Nanobody variants against phosphoribosyl-AMP cyclohydrolase

Target, phosphoribosyl-AMP cyclohydrolase: MPDLFPSLKYHDGLIPVIVQDAKTLQVLMFAFANEEAVSLTRSTGYAHYFSRSRNKLWKKGEESGHLQKIVRICVDCDEDCLLYLVEQTGCACHEGYASCFFRTMEGEVILPRLKDPADIYSR

Starting nanobody, numbered sequentially rather than by an antibody scheme: QVQLVESGGGLVQPGGSLRLSCAASNFGEGAFGFNVMGWFRQAPGQGLEAVAAIFPGGGETVYADSVKGRFTISRDNSKNTLYLQMNSLRAEDTAVYYCAASADLGVNNPSDWYAWGQGTLVTVSS

However plausible, the structures and binding effects described here were computed, not measured.

1. N108T changed a CDR3 asparagine that lay against target Met1 and hydrogen-bonded to its backbone and to target Asp3. Predicted binding was greatly reduced relative to the starting design. The mutant could not be placed reliably on the target. Threonine is shorter and lacks the amide, so it probably could not reach the same partners.

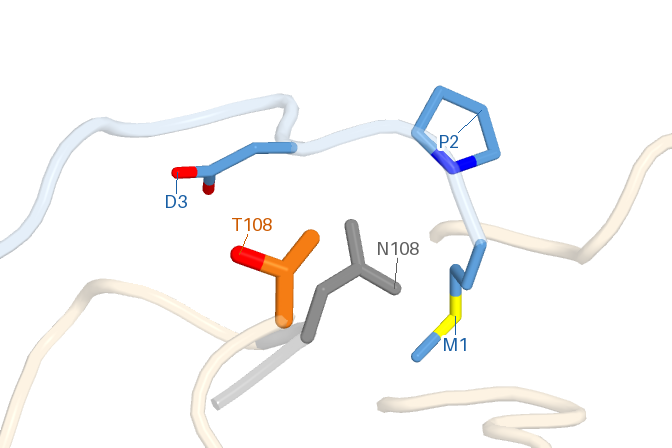
N108T near target Met1, Pro2 and Asp3, with the old side chain gray, the new one orange and target residues blue. In every panel, a dashed line is a polar contact in that particular model; the description keeps to bonds found in a majority of the models.

2. F34V replaced a CDR1 phenylalanine that contacted target Arg42, Gly45, Ile70 and Val71 and hydrogen-bonded through its backbone to Arg42. The mutant was far inferior by the score, and its binding geometry was uncertain. Valine, short and branched next to the backbone, may have been unable to reach this largely nonpolar patch.

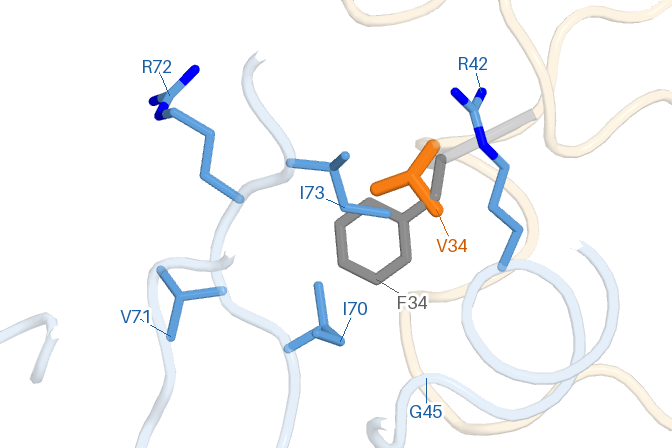
F34V overlaid on the earlier pose, with target Arg42, Gly45, Ile70 and Val71.

3. F34Y+A103H added a hydroxyl to the same ring and replaced CDR3 Ala103, which sat against target Val38, Ser39 and Arg42. The modelled interface deteriorated sharply, leaving no dependable contacts to inspect. Histidine may have crowded the target helix, but neither substitution was tested alone.

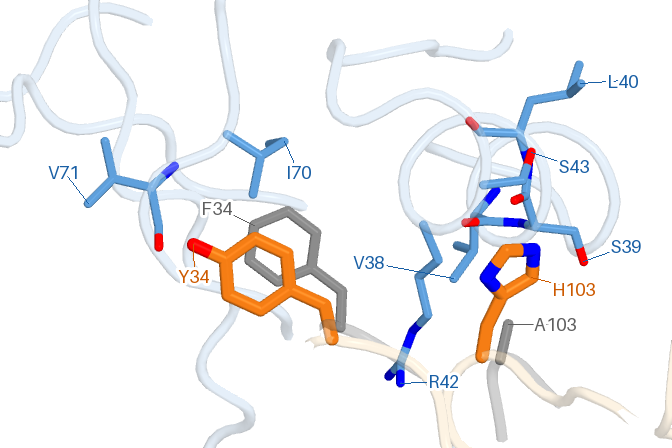
F34Y+A103H overlaid on the earlier pose, with target Val38, Ser39, Arg42 and Ile70.

4. E60Y+D112M replaced two acidic residues: CDR2 Glu60 only grazed target Leu4, and CDR3 Asp112 only grazed target Ser7. The modelled interface improved, and both substitutions were carried forward. Tyr60 rested on target Leu4 and Phe5, and Met112 on target Glu35 and Val38. Binder Ala53 reached target Met1 and binder Ser111 hydrogen-bonded to Glu35, while binder Leu105 and Asn108 lost their packing against target Leu8 and Met1, respectively. Trading little-used charges for larger nonpolar surfaces probably helped, though the share of each substitution was unknown.

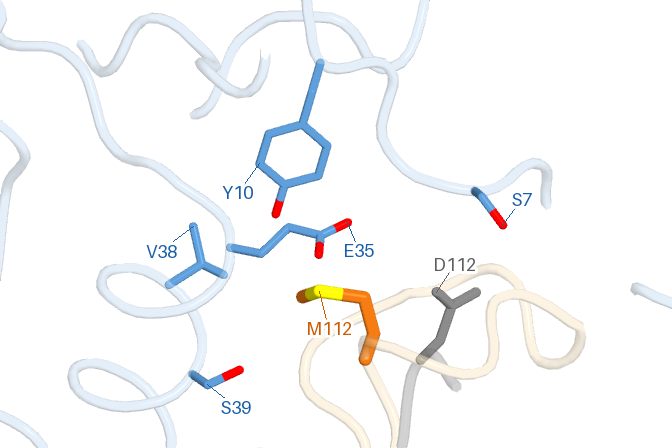
D112M with target Ser7, Tyr10, Glu35, Val38 and Ser39.

5. L105N put an amide in place of a CDR3 leucine that touched target Val75. Predicted binding was essentially unchanged from the best design so far, and leucine was kept. Asn105 hydrogen-bonded to target Arg42 instead, suggesting that a polar contact roughly compensated for the lost hydrophobic one.

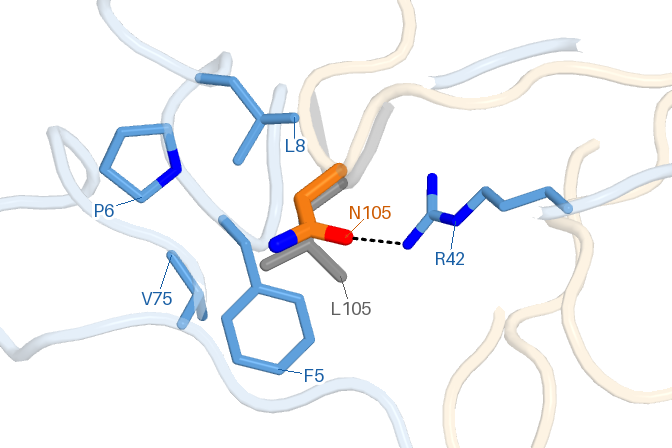
L105N with target Phe5, Leu8, Arg42 and Val75.

6. T61F+D104N altered CDR2 Thr61, which brushed target Leu4, and CDR3 Asp104, which contacted target Ser7 and Leu8 and hydrogen-bonded to the Leu8 backbone. By the score this mutant was far inferior, and no reliable complex emerged. Neutralizing the aspartate may have weakened its hydrogen bond, or the new ring may have disturbed CDR2; the pair did not distinguish these explanations.

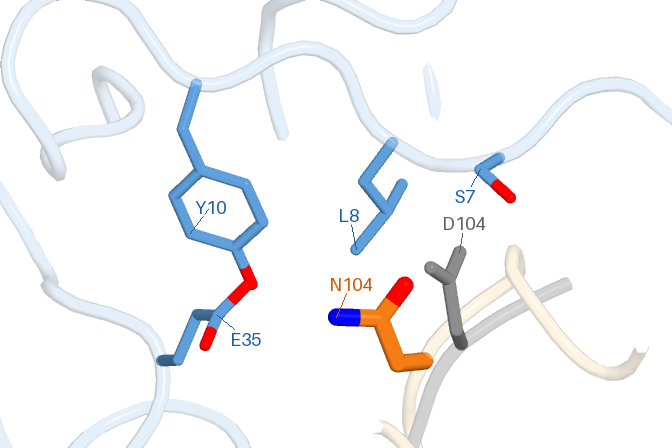
D104N overlaid on the earlier pose, with target Ser7, Leu8, Tyr10 and Glu35.

7. V107R replaced a CDR3 valine that nestled against target Met1 and Asp3 and made a backbone hydrogen bond to Asp3. Predicted binding fell steeply, and the mutant's position on the target was unresolved. Despite the nearby acidic residue, a long cationic side chain was probably a poor fit for a site occupied by a compact nonpolar one.

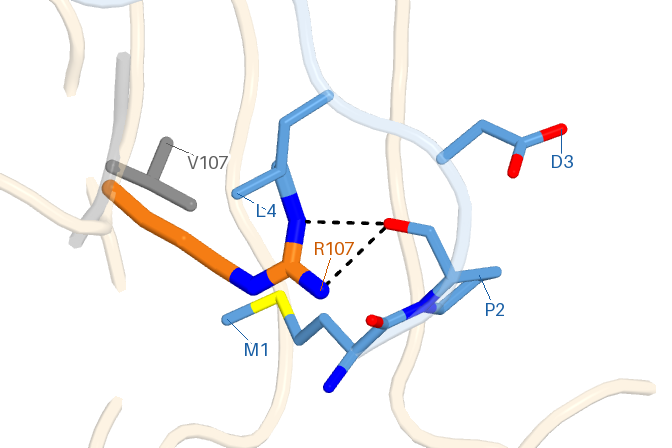
V107R with target Met1, Pro2, Asp3 and Leu4.

8. P56M+Y114F changed CDR2 Pro56, which had no consistent target contact, and CDR3 Tyr114, which leaned on target Ser39 and Ser43. The modelled interface deteriorated greatly, with no trustworthy arrangement of the two chains. The proline may have shaped its loop, or the tyrosine hydroxyl may have suited the polar serines, but neither effect was isolated.

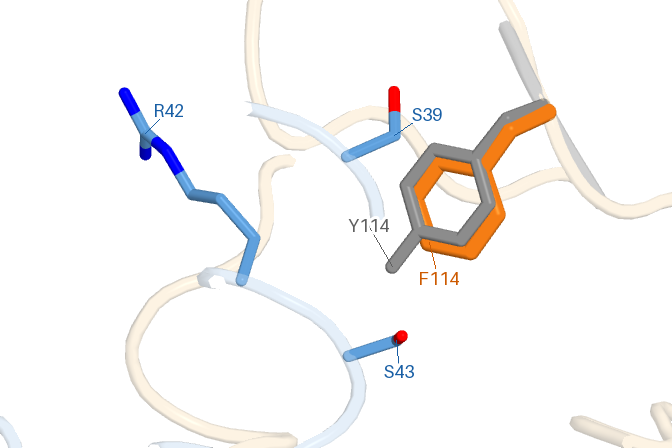
Y114F overlaid on the earlier pose, with target Ser39, Arg42 and Ser43.

9. V62Y enlarged a CDR2 valine in contact with target Met1 and Leu4. The result was far inferior by the score, and the new contacts could not be established. A tyrosine ring was probably too bulky for the space beside the target's N-terminal segment.

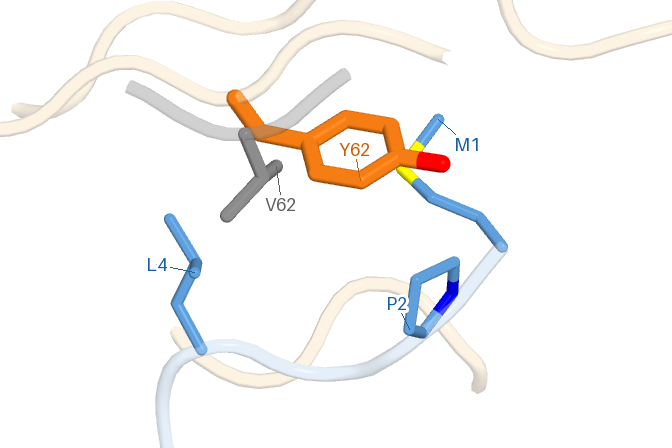
V62Y with target Met1, Pro2 and Leu4.

10. A103K replaced the alanine that met target Val38, Ser39 and Arg42 and hydrogen-bonded through its backbone to Arg42. A large reduction in predicted binding followed, without a credible bound structure. Lysine probably needed more room than this close approach to the helix allowed, and its charge may have been repelled by Arg42.

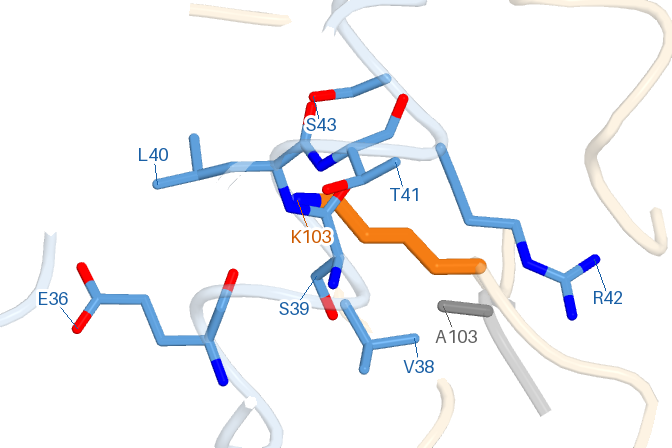
A103K overlaid on the earlier pose, with target Val38, Ser39, Arg42 and their neighbors.

11. D104L+V107F changed the CDR3 aspartate beside target Ser7 and Leu8 and the valine beside target Met1 and Asp3. The modelled interface deteriorated severely, and the mutant had no well-defined placement. Leucine cannot reproduce the aspartate's hydrogen bond to the Leu8 backbone, and phenylalanine may have been too large. Either could have accounted for the loss.

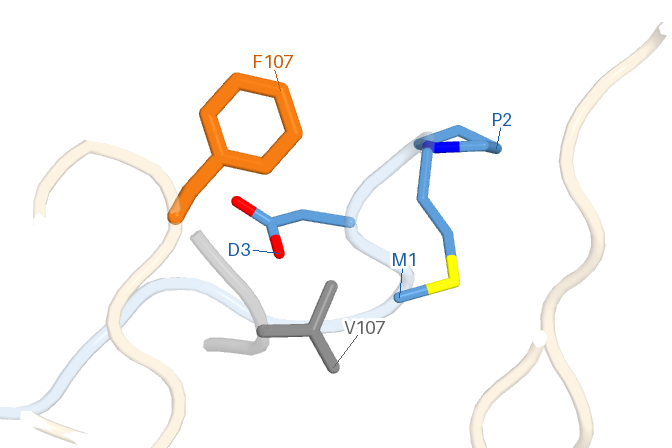
V107F overlaid on the earlier pose, with target Met1, Pro2 and Asp3.

12. N35E+A103Y altered two neighbors of target Arg42: CDR1 Asn35, which touched it and hydrogen-bonded to its backbone, and CDR3 Ala103. Predicted binding was much reduced, and the complex was too uncertain to interpret. A charged glutamate cannot donate a hydrogen bond as asparagine does, and tyrosine may have crowded the helix. Their separate effects were unknown.

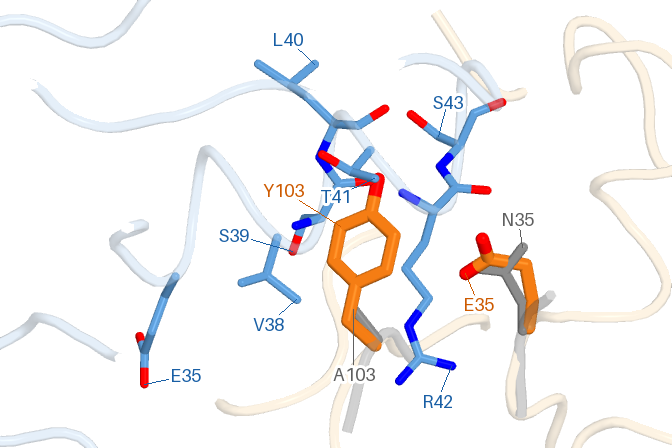
N35E+A103Y overlaid on the earlier pose, with target Val38, Ser39, Arg42 and Ser43.

13. F34L exchanged the CDR1 ring, then lying against target Gly45, Ile70 and Val71, for an aliphatic side chain. The mutant was superior by the score and became the best design so far. Leu34 kept the contact with Ile70, and binder framework Val2 gained one with target Ser43. The contacts alone did not clearly explain the gain. Leucine may have fitted more easily than phenylalanine while retaining reach that valine lacked.

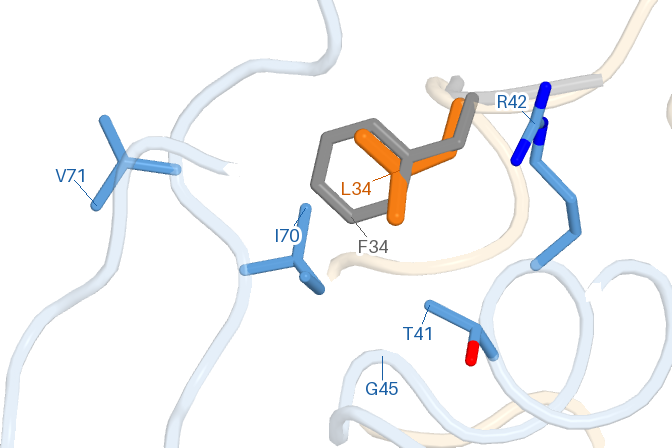
F34L with target Thr41, Arg42, Gly45, Ile70 and Val71.

14. V107S put a small polar residue in place of the valine that engaged target Met1 and Asp3. Predicted binding dropped sharply. Ser107 only skimmed target Asp3 and Ser7, and the backbone hydrogen bond was gone. Binder Val2, Ala53 and Phe55 lost contacts with target Ser43, Met1 and Leu4, respectively, although binder Leu105 reached target Leu8 and binder Asn108 reached target Pro2. Together with V107R, this suggested that valine's compact nonpolar shape helped seat the target's N-terminus.

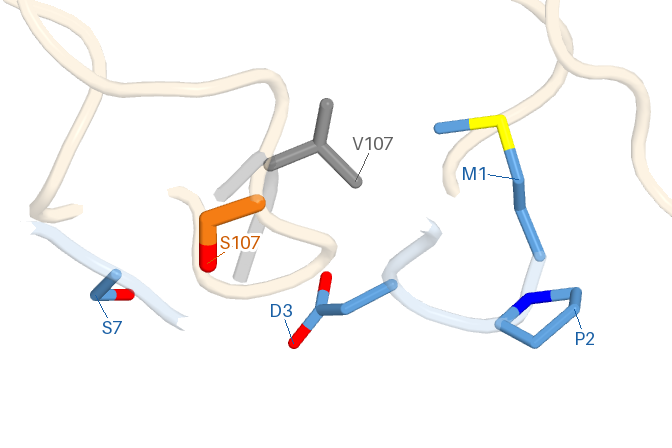
V107S with target Met1, Pro2, Asp3 and Ser7.

15. N109F replaced a CDR3 asparagine in marginal contact with target Ser7 and Glu35. This mutant proved far inferior by the score and gave no convincing binding geometry. The light original contacts did not explain so large a loss, though a bulky hydrophobic ring may have suited neither the polar surroundings nor the loop's shape.

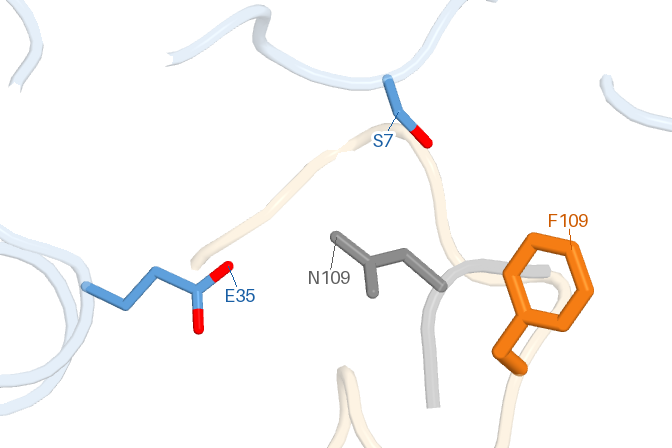
N109F overlaid on the earlier pose, with target Ser7 and Glu35.

16. F55S removed a CDR2 ring that rested on target Leu4 and Phe5. Predicted binding improved, and the substitution was carried forward. Ser55 made only slight contact with those residues, but binder Val36 now met target Leu4, binder Leu105 met target Leu8, and binder Asn109 hydrogen-bonded to target Glu35. Binder Ala31, Ala53 and Tyr60 lost contacts with target Thr44, Met1 and Leu4, respectively. The smaller side chain may have let the target's N-terminal segment settle more favorably against the rest of the binder.

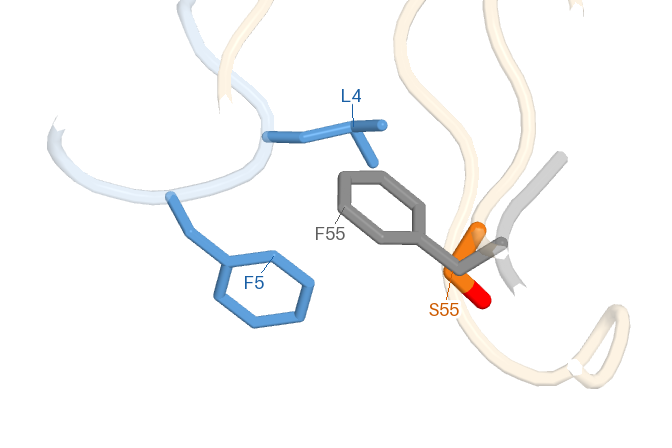
F55S with target Leu4 and Phe5.

17. I54V shortened a CDR2 isoleucine that only brushed target Leu4. The score stayed about level, and isoleucine was retained. Val54 made the same glancing contact, so the missing methyl group probably contributed little to the interface.

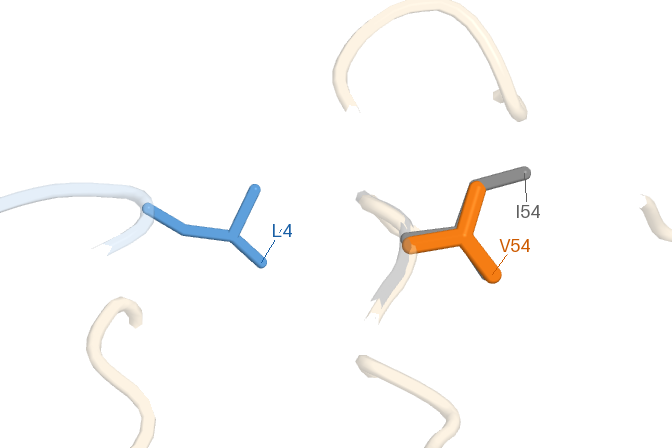
I54V with target Leu4.

18. V62Y+L105G changed the valine touching target Met1, Pro2 and Leu4 and the leucine touching target Leu8 and Val75. The modelled interface deteriorated greatly. Tyr62 kept only the Leu4 contact, and Gly105 traded side-chain packing for a hydrogen bond between its backbone and that of target Pro6. Among other shifts, binder Ala50 lost target Met1 and binder Asp104 lost its hydrogen bond to target Ser7. V62Y had been damaging alone in an earlier design and may have sufficed here, leaving glycine's effect unclear.

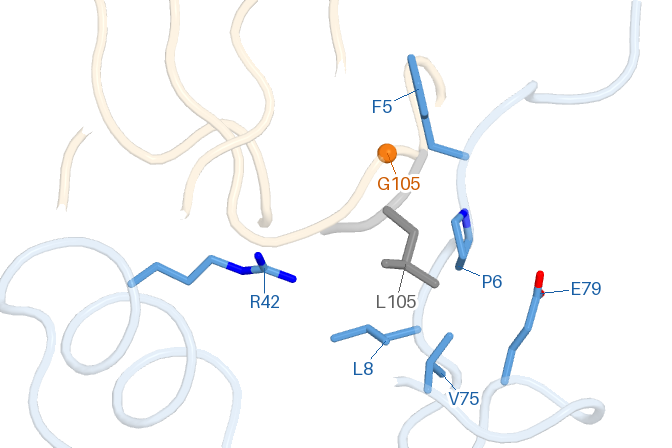
L105G with target Pro6, Leu8, Arg42 and Val75.

The best design overall carried F34L+F55S+E60Y+D112M. It was far superior to the starting design by the score, and its interface was predicted with confidence.

Final sequence: QVQLVESGGGLVQPGGSLRLSCAASNFGEGAFGLNVMGWFRQAPGQGLEAVAAISPGGGYTVYADSVKGRFTISRDNSKNTLYLQMNSLRAEDTAVYYCAASADLGVNNPSMWYAWGQGTLVTVSS

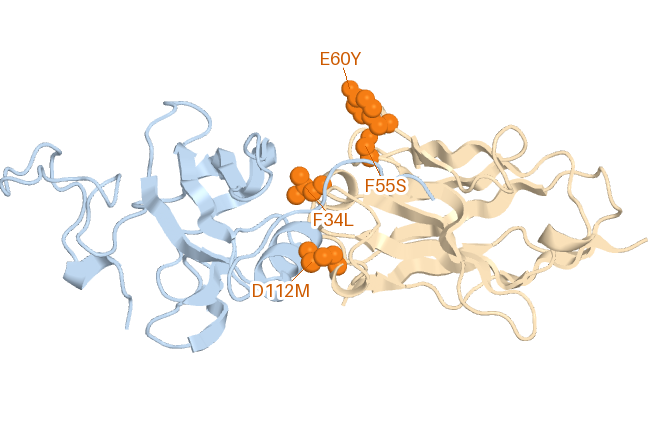
The whole final complex, with the target pale blue, the binder pale orange and the side chains that differ from the start as orange spheres.

The predictions favored a binder that held both the target's N-terminal segment, from Met1 to Leu8, and its helix around Glu35 to Ser43. Along the N-terminal segment, they favored compact nonpolar side chains at binder Val62 and Val107, with hydrogen-bonding ones at Asp104 and Asn108. The evidence for Asp104 came only from its contacts and from paired substitutions. Nearby, binder position 55 did better with serine than phenylalanine, while position 105 accepted leucine or asparagine and position 54 accepted isoleucine or valine.

At the helix, target Arg42 was held by binder Asn35 and the backbones of binder Leu34 and Ala103, while binder Phe27, Gly28 and Tyr114 met target Ser43. The predictions favored a small residue at binder position 103, a medium-sized hydrophobic one at 34 facing target Ile70, and asparagine over phenylalanine at 109 beside target Glu35. Binder Tyr60 and Met112, as a pair, were preferred to acidic residues and extended the packing in both regions. The changes to avoid, by these predictions, were added bulk at binder positions 62, 103 and 109, arginine or serine at 107, and short beta-branched side chains at 34 and 108.